The target is a bacterial PHP domain-containing protein, or possibly one domain of it. Its site combines helical surface, where leucines, isoleucines and valine lie among polar and charged residues, with neighbouring loops. The binder is a nanobody, numbered sequentially along its chain rather than by an antibody scheme.

Target: MLMDMHIHTHFSPCSVIDILQLLRKAREIGLDGICITDHDTMASKSVFENIADDLGLCVMIGMEYTTTKGDFLIFGPIEHIQPQMDAEDLLRWVQEEGGIAIPAHPFRKYRPVNYSILQSSKIIEGLNGRNCPSENELSRNWAQEQGNGIKEIGGSDAHTIEEVGRMVTIFEKNMVPPQNLWVRFRY

Starting nanobody: QVQLVETGGGLVQAGGSLRLSCAASGNISGAYYDGWYRQAPGKQRELVAAINPDGYTLYADSVQGRFTISRDNAKNAVYLQMNSLTPEDTAVYFCNALGPIGGHLGDAKNYWGQGTQVTVSS

The two are predicted to dock like this:
């Protein structure tokens, strides 16, 4: 199962990706699913709920949540999330709601995740499609050095249609995404 | 209040064609897209085709190559040309617009027509 786990649409100020273009592109390049992680919003959820079910495409709606200590991809029952939480409060809140928070591009030179926060993580974005290669190498090396089975995801961080699918996460054929991660969205 | 009205449904023999039209009582230009859905007896409503303001289209696999969605901006109308119809295309067809109306991004609002019956006889 091939998923691009980090995509921005025109619901993000910095992205120009249209919803129909995205859905068509994902099908054309053979993705099995996409995660919509617009900056600090889930406003795209109602658009995807209206159209995505019949396309044979798994669509998950989350958010890239901005903090002063880094950005986090968050999924699960997060519709009632408050804006502008500190990273520590964000991580606690998401966990209490049964969601997941994933440090995004944790070694990106100008927007890293604070190291003390990163050290408590069990899943990180190891491959980001907009990172330079050395930033991705740092993430992967850090995860390997932890020695306790840090899981890694891949996402394009697409802001233009051409970027979609540049980095993906490969799930094993018999593995499904965690149930609590997707309980709050419609395909 | 915007209301969507479908026309062009009816009875047609297999292999035939129909053209559905959708017009609004006001301006109908969904900022995200306009579309056609259908619902056969005992089945859930399913997407048939969608078109965005820039003219990008998306089709269900079951209708790809047989159906064409289009928009006439001068008439503020959306069309569905249905060719090579089969009995499996028998359904109530609903026009849909996903706004806000007027081309601004914001909270999505669905507008639905009442539906028009399409019946394809063998």
């Amino acid at each position: 199962m091939l998923m691009d786990m980090h995509i921005h649409t025109h619901f993000s100020p910095c992205s120009v990706i249209d919803i129909l273009q995205l859905l068509r592109k994902a099908r054309e390049i053979g993705l099995d699913g996409i995660c919509i992680t617009d900056h600090d919003t889930m406003a795209s959820k109602s658009v995807f709920e209206n159209i995505a079910d019949d396309l044979g495409l798994c669509v998950m709606i989350g958010m890239e949540y901005t903090t002063t200590k880094g950005d986090f991809l968050i999924f699960g029952p997060i519709e009632h999330i408050q804006p502008q939480m500190d990273a520590e409060d964000l991580l606690r809140w998401v966990q209490e709601e049964g969601g997941i928070a994933i440090p995004a591009h944790p070694f990106r030179k100008y927007r890293p995740v604070n190291y003390s926060i990163l050290q408590s993580s069990k899943i990180i974005e190891g491959l980001n499609g907009r990172n330079c290669p050395s930033e991705n190498e740092l993430s992967r090396n850090w995860a390997q050095e932890q020695g306790n089975g840090i899981k890694e995801i891949g996402g394009s961080d697409a802001h233009t249609i051409e970027e979609v699918g540049r980095m993906v996460t490969i799930f094993e054929k018999n593995m499904v995404p965690p149930q609590n991660l997707w309980v709050r969205f419609r395909y | 209040q915007v209301q969507l009205v479908e026309t062009g449904g009816g009875l047609v023999q297999a292999g035939g064609s129909l053209r559905l039209s959708c017009a609004a009582s006001g301006n109908i230009s969904g900022a995200y897209y306009d579309g056609w859905y259908r619902q056969a007896p005992g089945k859930q409503r399913e997407l048939v085709a969608a078109i965005n303001p820039d003219g990008y289209t998306l089709y269900a696999d079951s209708v790809q190559g047989r159906f064409t969605i289009s928009r006439d901006n001068a008439k503020n109308a959306v069309y569905l040309q249905m060719n090579s119809l089969t009995p499996e295309d028998t359904a109530v067809y609903f026009c849909n617009a996903l706004g806000p109306i007027g081309g601004h991004l914001g909270d999505a609002k669905n507008y639905w027509g009442q539906g028009t019956q399409v019946t394809v006889s063998s």

Every structure and outcome here comes from computed predictions, not measurements. Each design changes the nanobody and is compared with the incumbent, the best design so far.

## Positions 33 and 51

What does Y33R/I51V do to predicted binding? It weakens greatly, and no reliable complex emerges. In CDR1, Y33 lies against target L20 and I51 and hydrogen-bonds to target N50, while the nanobody's own I51 only grazes L20. Putting a charge on that greasy patch is the likelier problem.

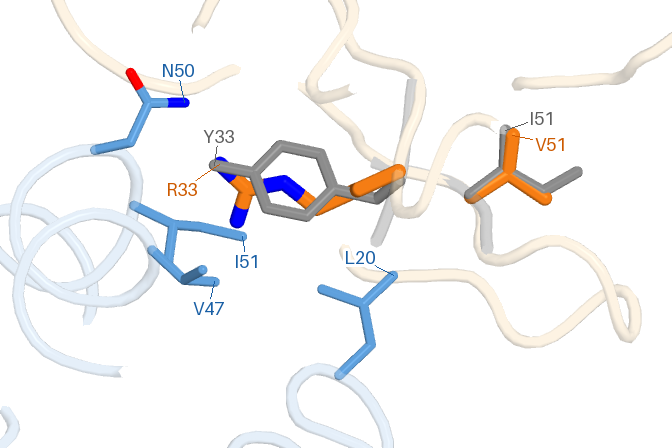
Y33R/I51V is overlaid on the earlier pose near target L20, V47, N50 and I51, with old side chains gray, new ones orange and target residues blue. Here and below, any dashes link polar atoms that lie close in one sampled model; a bond that most other predictions lack is treated as absent in the text.

## Positions 59 and 108

Is Y59E/A108Y predicted to bind more strongly than the incumbent, or more weakly? More weakly. Y108 gains packing on target V47, but position 59 loses its backbone hydrogen bond to target R27, and Y33 its bond to target N50. The added bulk apparently fails to compensate.

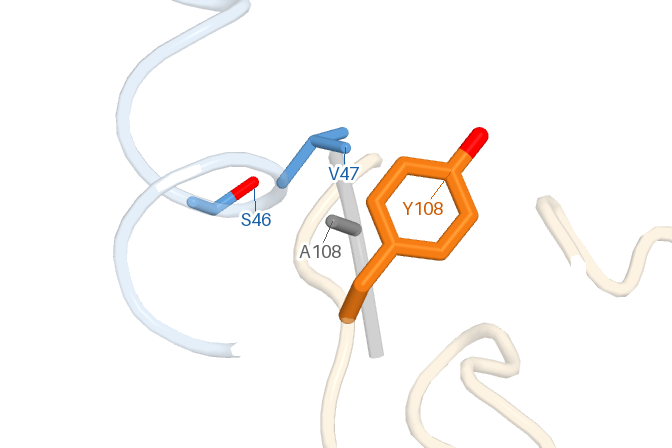
A108Y is shown beside target S46 and V47.

## Positions 52 and 110

How does N52D/N110D stack up on predicted binding? Far behind, with no dependable pose. N52 in CDR2 hydrogen-bonds to target D18 and touches target L20; N110 in CDR3 bonds to target N50. Aspartate keeps asparagine's shape but cannot donate a side-chain hydrogen bond, and at 52 it would face another acid.

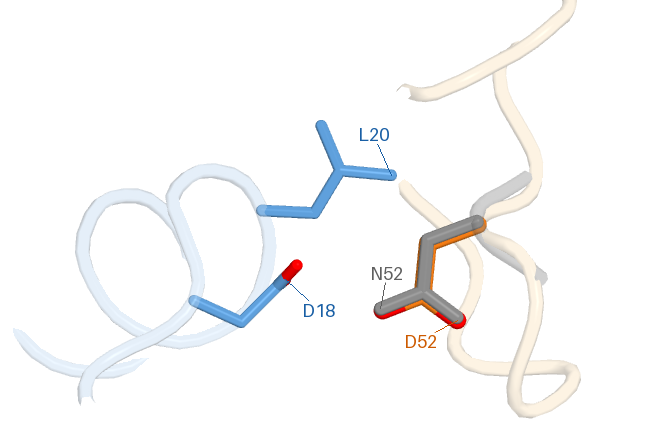
N52D is overlaid on the earlier pose near target D18 and L20.

## Positions 32 and 58

What consequence does Y32W/L58I have? Predicted binding falls sharply, and the docking becomes uncertain. Y32 rests on target F11 and V47, and L58 nestles among target L23, R24, I51 and L55. Both replacements are hydrophobic, so shape may matter at one or both positions.

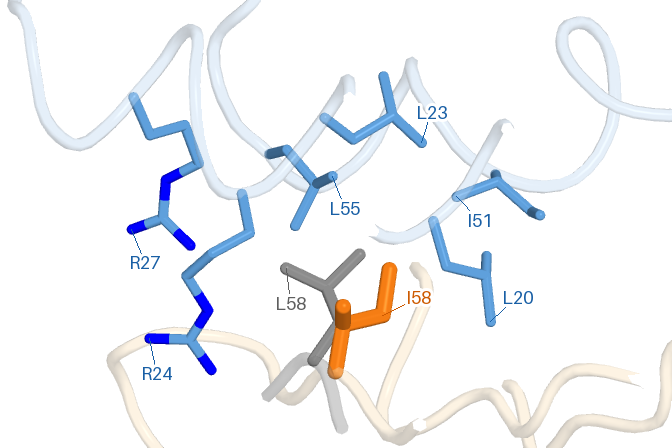
L58I is shown with target L20, L23, R24, R27, I51 and L55.

## Positions 33 and 52

Which describes Y33D/N52T, a stronger binder or a weaker one? A much weaker one in the prediction, with no settled placement. Aspartate removes the ring covering target L20 and I51, and threonine may be too short to bond with target D18.

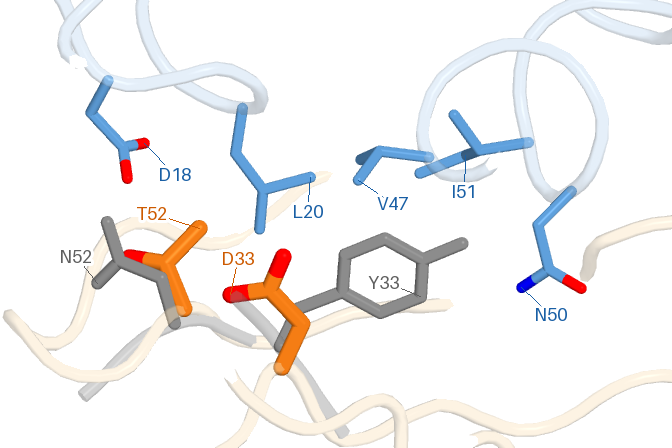
Y33D/N52T is overlaid on the earlier pose near target D18, L20, V47, N50 and I51.

## Back to 32 and 58

Where does Y32E/L58Q stand against the incumbent? Far behind in predicted binding, without a credible complex. Both changes put polar groups where the original side chains meet hydrophobic target surface, which plausibly costs packing and the loss of surrounding water.

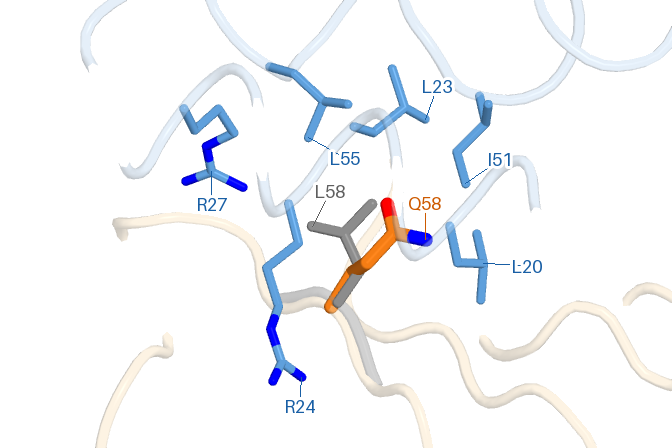
L58Q is overlaid on the earlier pose near target L20, L23, R24, R27, I51 and L55.

## Positions 56 and 98

How does Y56N/L98F affect binding? It is predicted to strengthen, and this design becomes the incumbent. F98 keeps leucine's contacts with target V47 and N50 and adds S46, while position 56 trades target Q21 for D18. Y33 also reaches target V47, though Y37 loses its bond to the backbone of target N50. Broader aromatic coverage may help, but neither change is tested alone.

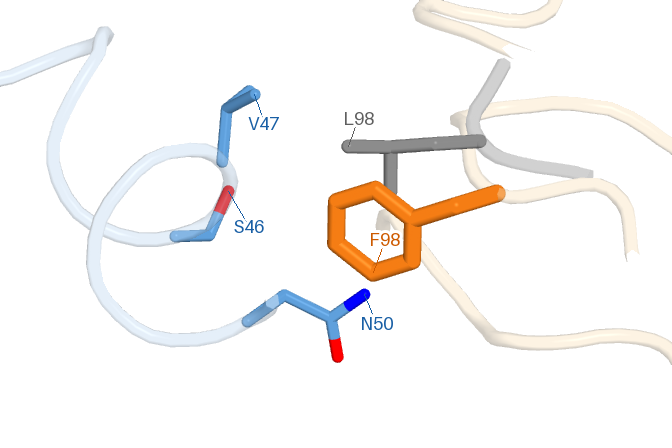
L98F is shown against target S46, V47 and N50.

## Positions 32 and 52

Is Y32A/N52K stronger or weaker than the incumbent? Much weaker by prediction, with no trustworthy pose. Alanine gives up the ring on target V47. Lysine could pair with target D18, but may be too long for the space asparagine occupies.

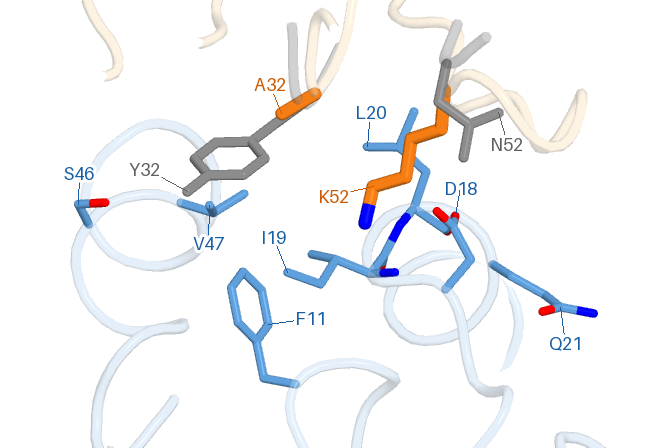
N52K/Y32A is overlaid on the earlier pose near target F11, D18, I19, L20, Q21, S46 and V47.

## Positions 52 and 57

How does N52F/T57I compare on predicted binding? It trails badly, and its placement is unresolved. Phenylalanine cannot replace the hydrogen bond to target D18. T57 bonds to target R24 through its backbone, which isoleucine retains, so suspicion falls more on position 52.

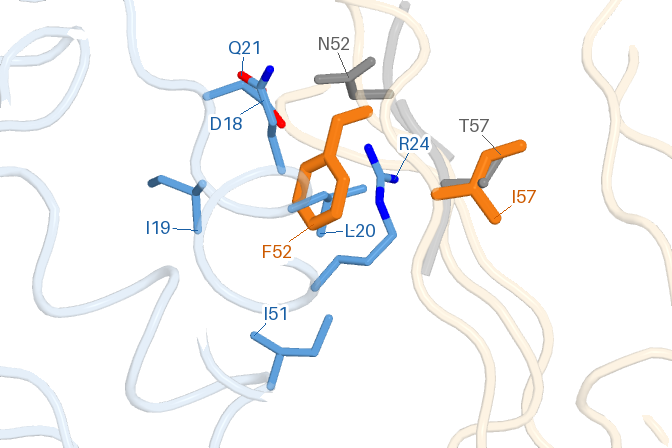
N52F/T57I is overlaid on the earlier pose near target D18, I19, L20, Q21, R24 and I51.

## Back to 32 and 52

What follows from Y32I/N52R? Predicted binding becomes far weaker, with no convincing arrangement. Isoleucine lacks the flat ring that meets target V47, and arginine is bulky beside target D18 and L20. As with lysine, offering an opposite charge does not rescue the design.

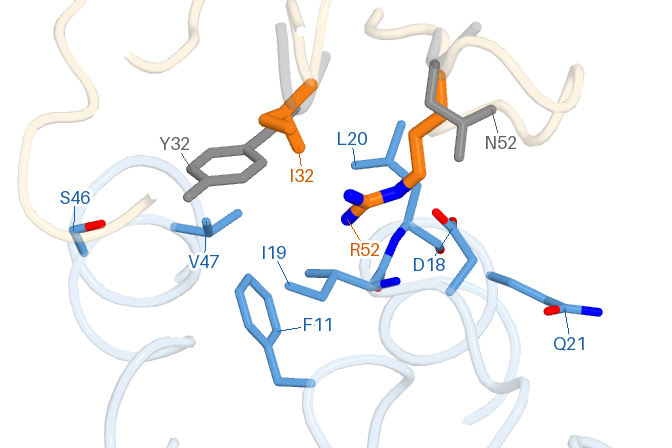
N52R/Y32I is overlaid on the earlier pose near target F11, D18, I19, L20, Q21, S46 and V47.

## Positions 33 and 57

Does Y33Q/T57R make a stronger or weaker binder? A far weaker one is predicted, again without reliable docking. Glutamine can hydrogen-bond but would cover target L20, V47 and I51 poorly. Arginine at 57 also brings positive charge near target R24, so either change could be responsible.

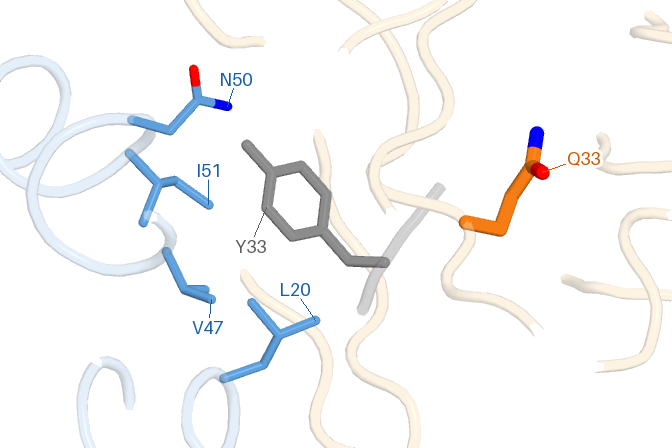
Y33Q is overlaid on the earlier pose near target L20, V47, N50 and I51.

## Positions 100 and 108

How does P100I/A108S measure up? Ahead on predicted binding, so it becomes the incumbent, carrying Y56N/L98F forward. Proline has no lasting target contact, whereas I100 settles on target F11 and V47. Position 108 skims target S46 before and after. Y32 gains packing and a hydrogen bond with target H10, while Y33 leaves V47. The new hydrophobic contact is a plausible, though not isolated, cause.

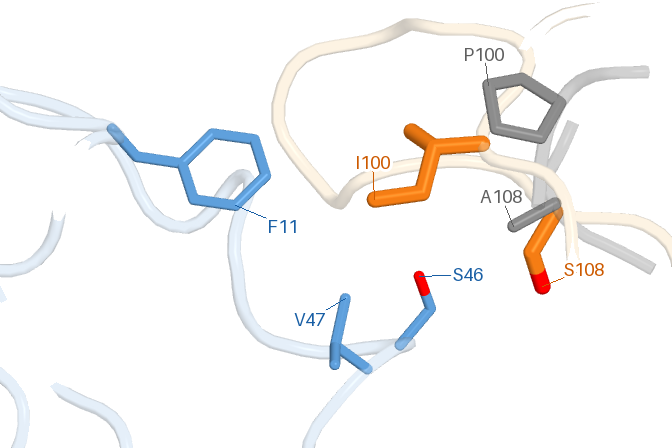
P100I/A108S is shown with target F11, S46 and V47.

## Positions 52 and 105

What does N52D/L105T do to binding? It is predicted to weaken. L105 lies against target M42 and E79, but the smaller threonine only brushes target A43. D52 keeps touching target L20 yet loses the bond to target D18, and both it and the nanobody's D54 sit near that acid. Lost packing and repulsion may both contribute.

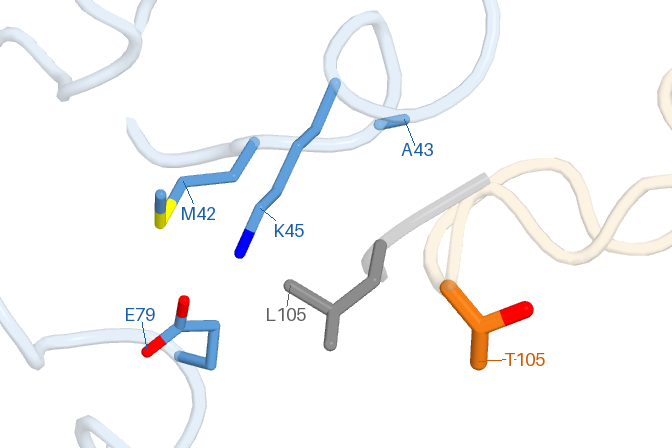
L105T is shown near target M42, A43, K45 and E79.

## Positions 58 and 106

Is L58F/G106T the stronger binder or the weaker? Much the weaker in the prediction, with its pose in doubt. Phenylalanine may overfill leucine's niche among target L20, L23, R24, I51 and L55. G106 bonds through its backbone to target S46, an approach that a branched side chain could obstruct.

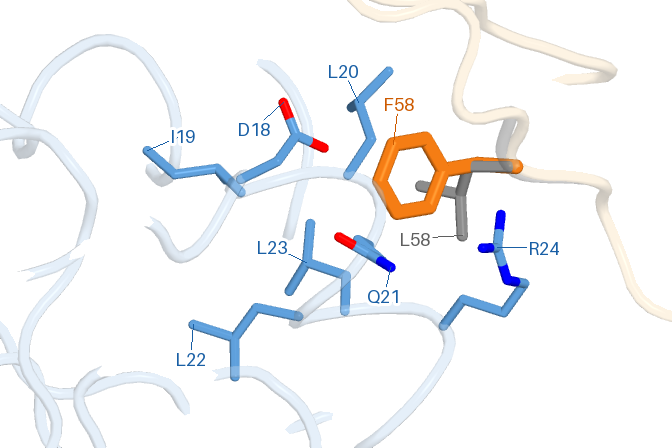
L58F is overlaid on the earlier pose near target D18, I19, L20, Q21, L22, L23 and R24.

## Positions 56 and 59

How does N56D/Y59D stack up? Roughly level in predicted binding, and the incumbent stays. D56 comes near the like-charged target D18 but touches target Q21, and D59 keeps the backbone bond to target R27. Elsewhere, Y37 and N96 gain bonds to target N50, while L47 loses contact with target D54. Gains and losses may cancel.

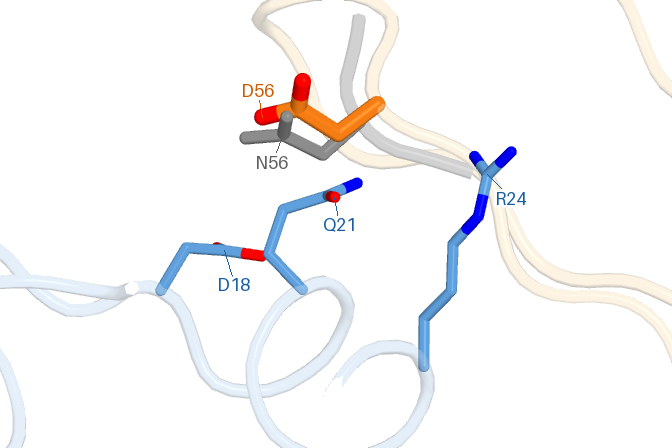
N56D is shown with target D18, Q21 and R24.

## Positions 34 and 52

What consequence does D34M/N52D have? Predicted binding becomes much weaker. D52 again faces target D18 with like charge instead of a hydrogen bond, and Y32 loses target H10 and F11. Neither residue at 34 makes steady target contact, so any effect there is probably indirect, perhaps through the shape of CDR1.

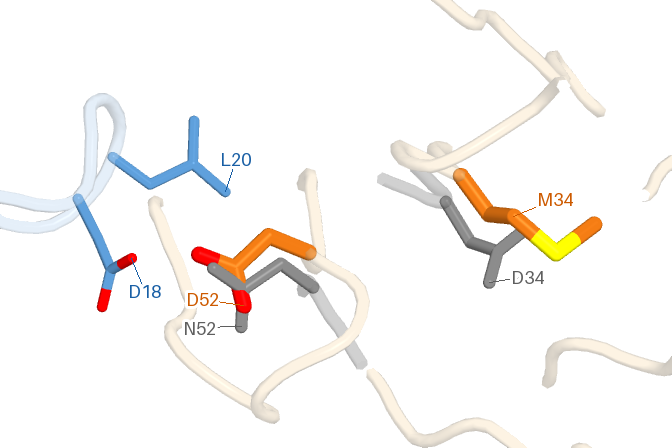
N52D/D34M is shown with target D18 and L20.

## What this target wants

The best design overall is Y56N/L98F/P100I/A108S, predicted to bind far better than the start, with a confidently modelled interface.

Final nanobody: QVQLVETGGGLVQAGGSLRLSCAASGNISGAYYDGWYRQAPGKQRELVAAINPDGNTLYADSVQGRFTISRDNAKNAVYLQMNSLTPEDTAVYFCNAFGIIGGHLGDSKNYWGQGTQVTVSS

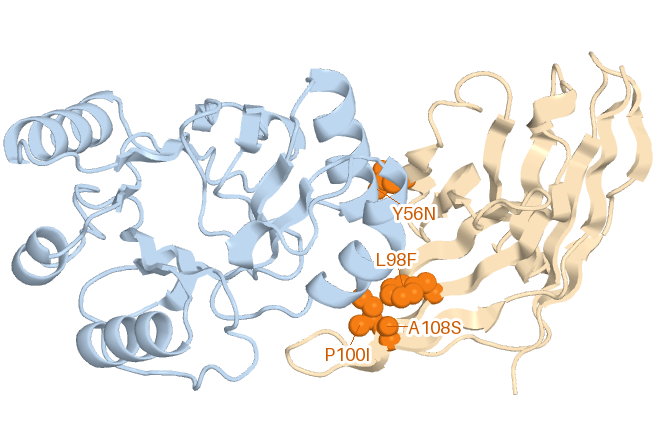
The final complex shows the target pale blue, the nanobody pale orange and its changed side chains as orange spheres.

The predictions favor hydrophobic coverage with well-placed hydrogen bonds, though paired changes leave individual contributions uncertain. Keep tyrosine at 32, against target H10, F11 and V47, and at 33, against target N50 and I51. Keep leucine at 58 between the target's helices and at 105 against target M42. Around target V47, the favored design supplies an aromatic ring at 98 and a branched hydrophobic side chain at 100.

Position 52 appears to need a compact, neutral amide facing target D18. Preserve N110's bond to target N50, D61's salt bridge with target R27, and the backbone bonds from 57, 59 and 106 to target R24, R27 and S46. Positions 56 and 59 seem more forgiving, accepting aspartates together.

Avoid charged or small polar replacements on the hydrophobic patches, and acidic or bulky residues at 52. Even similar-looking swaps deserve caution: every design that alters 32, 33, 52 or 58 is predicted to bind less well.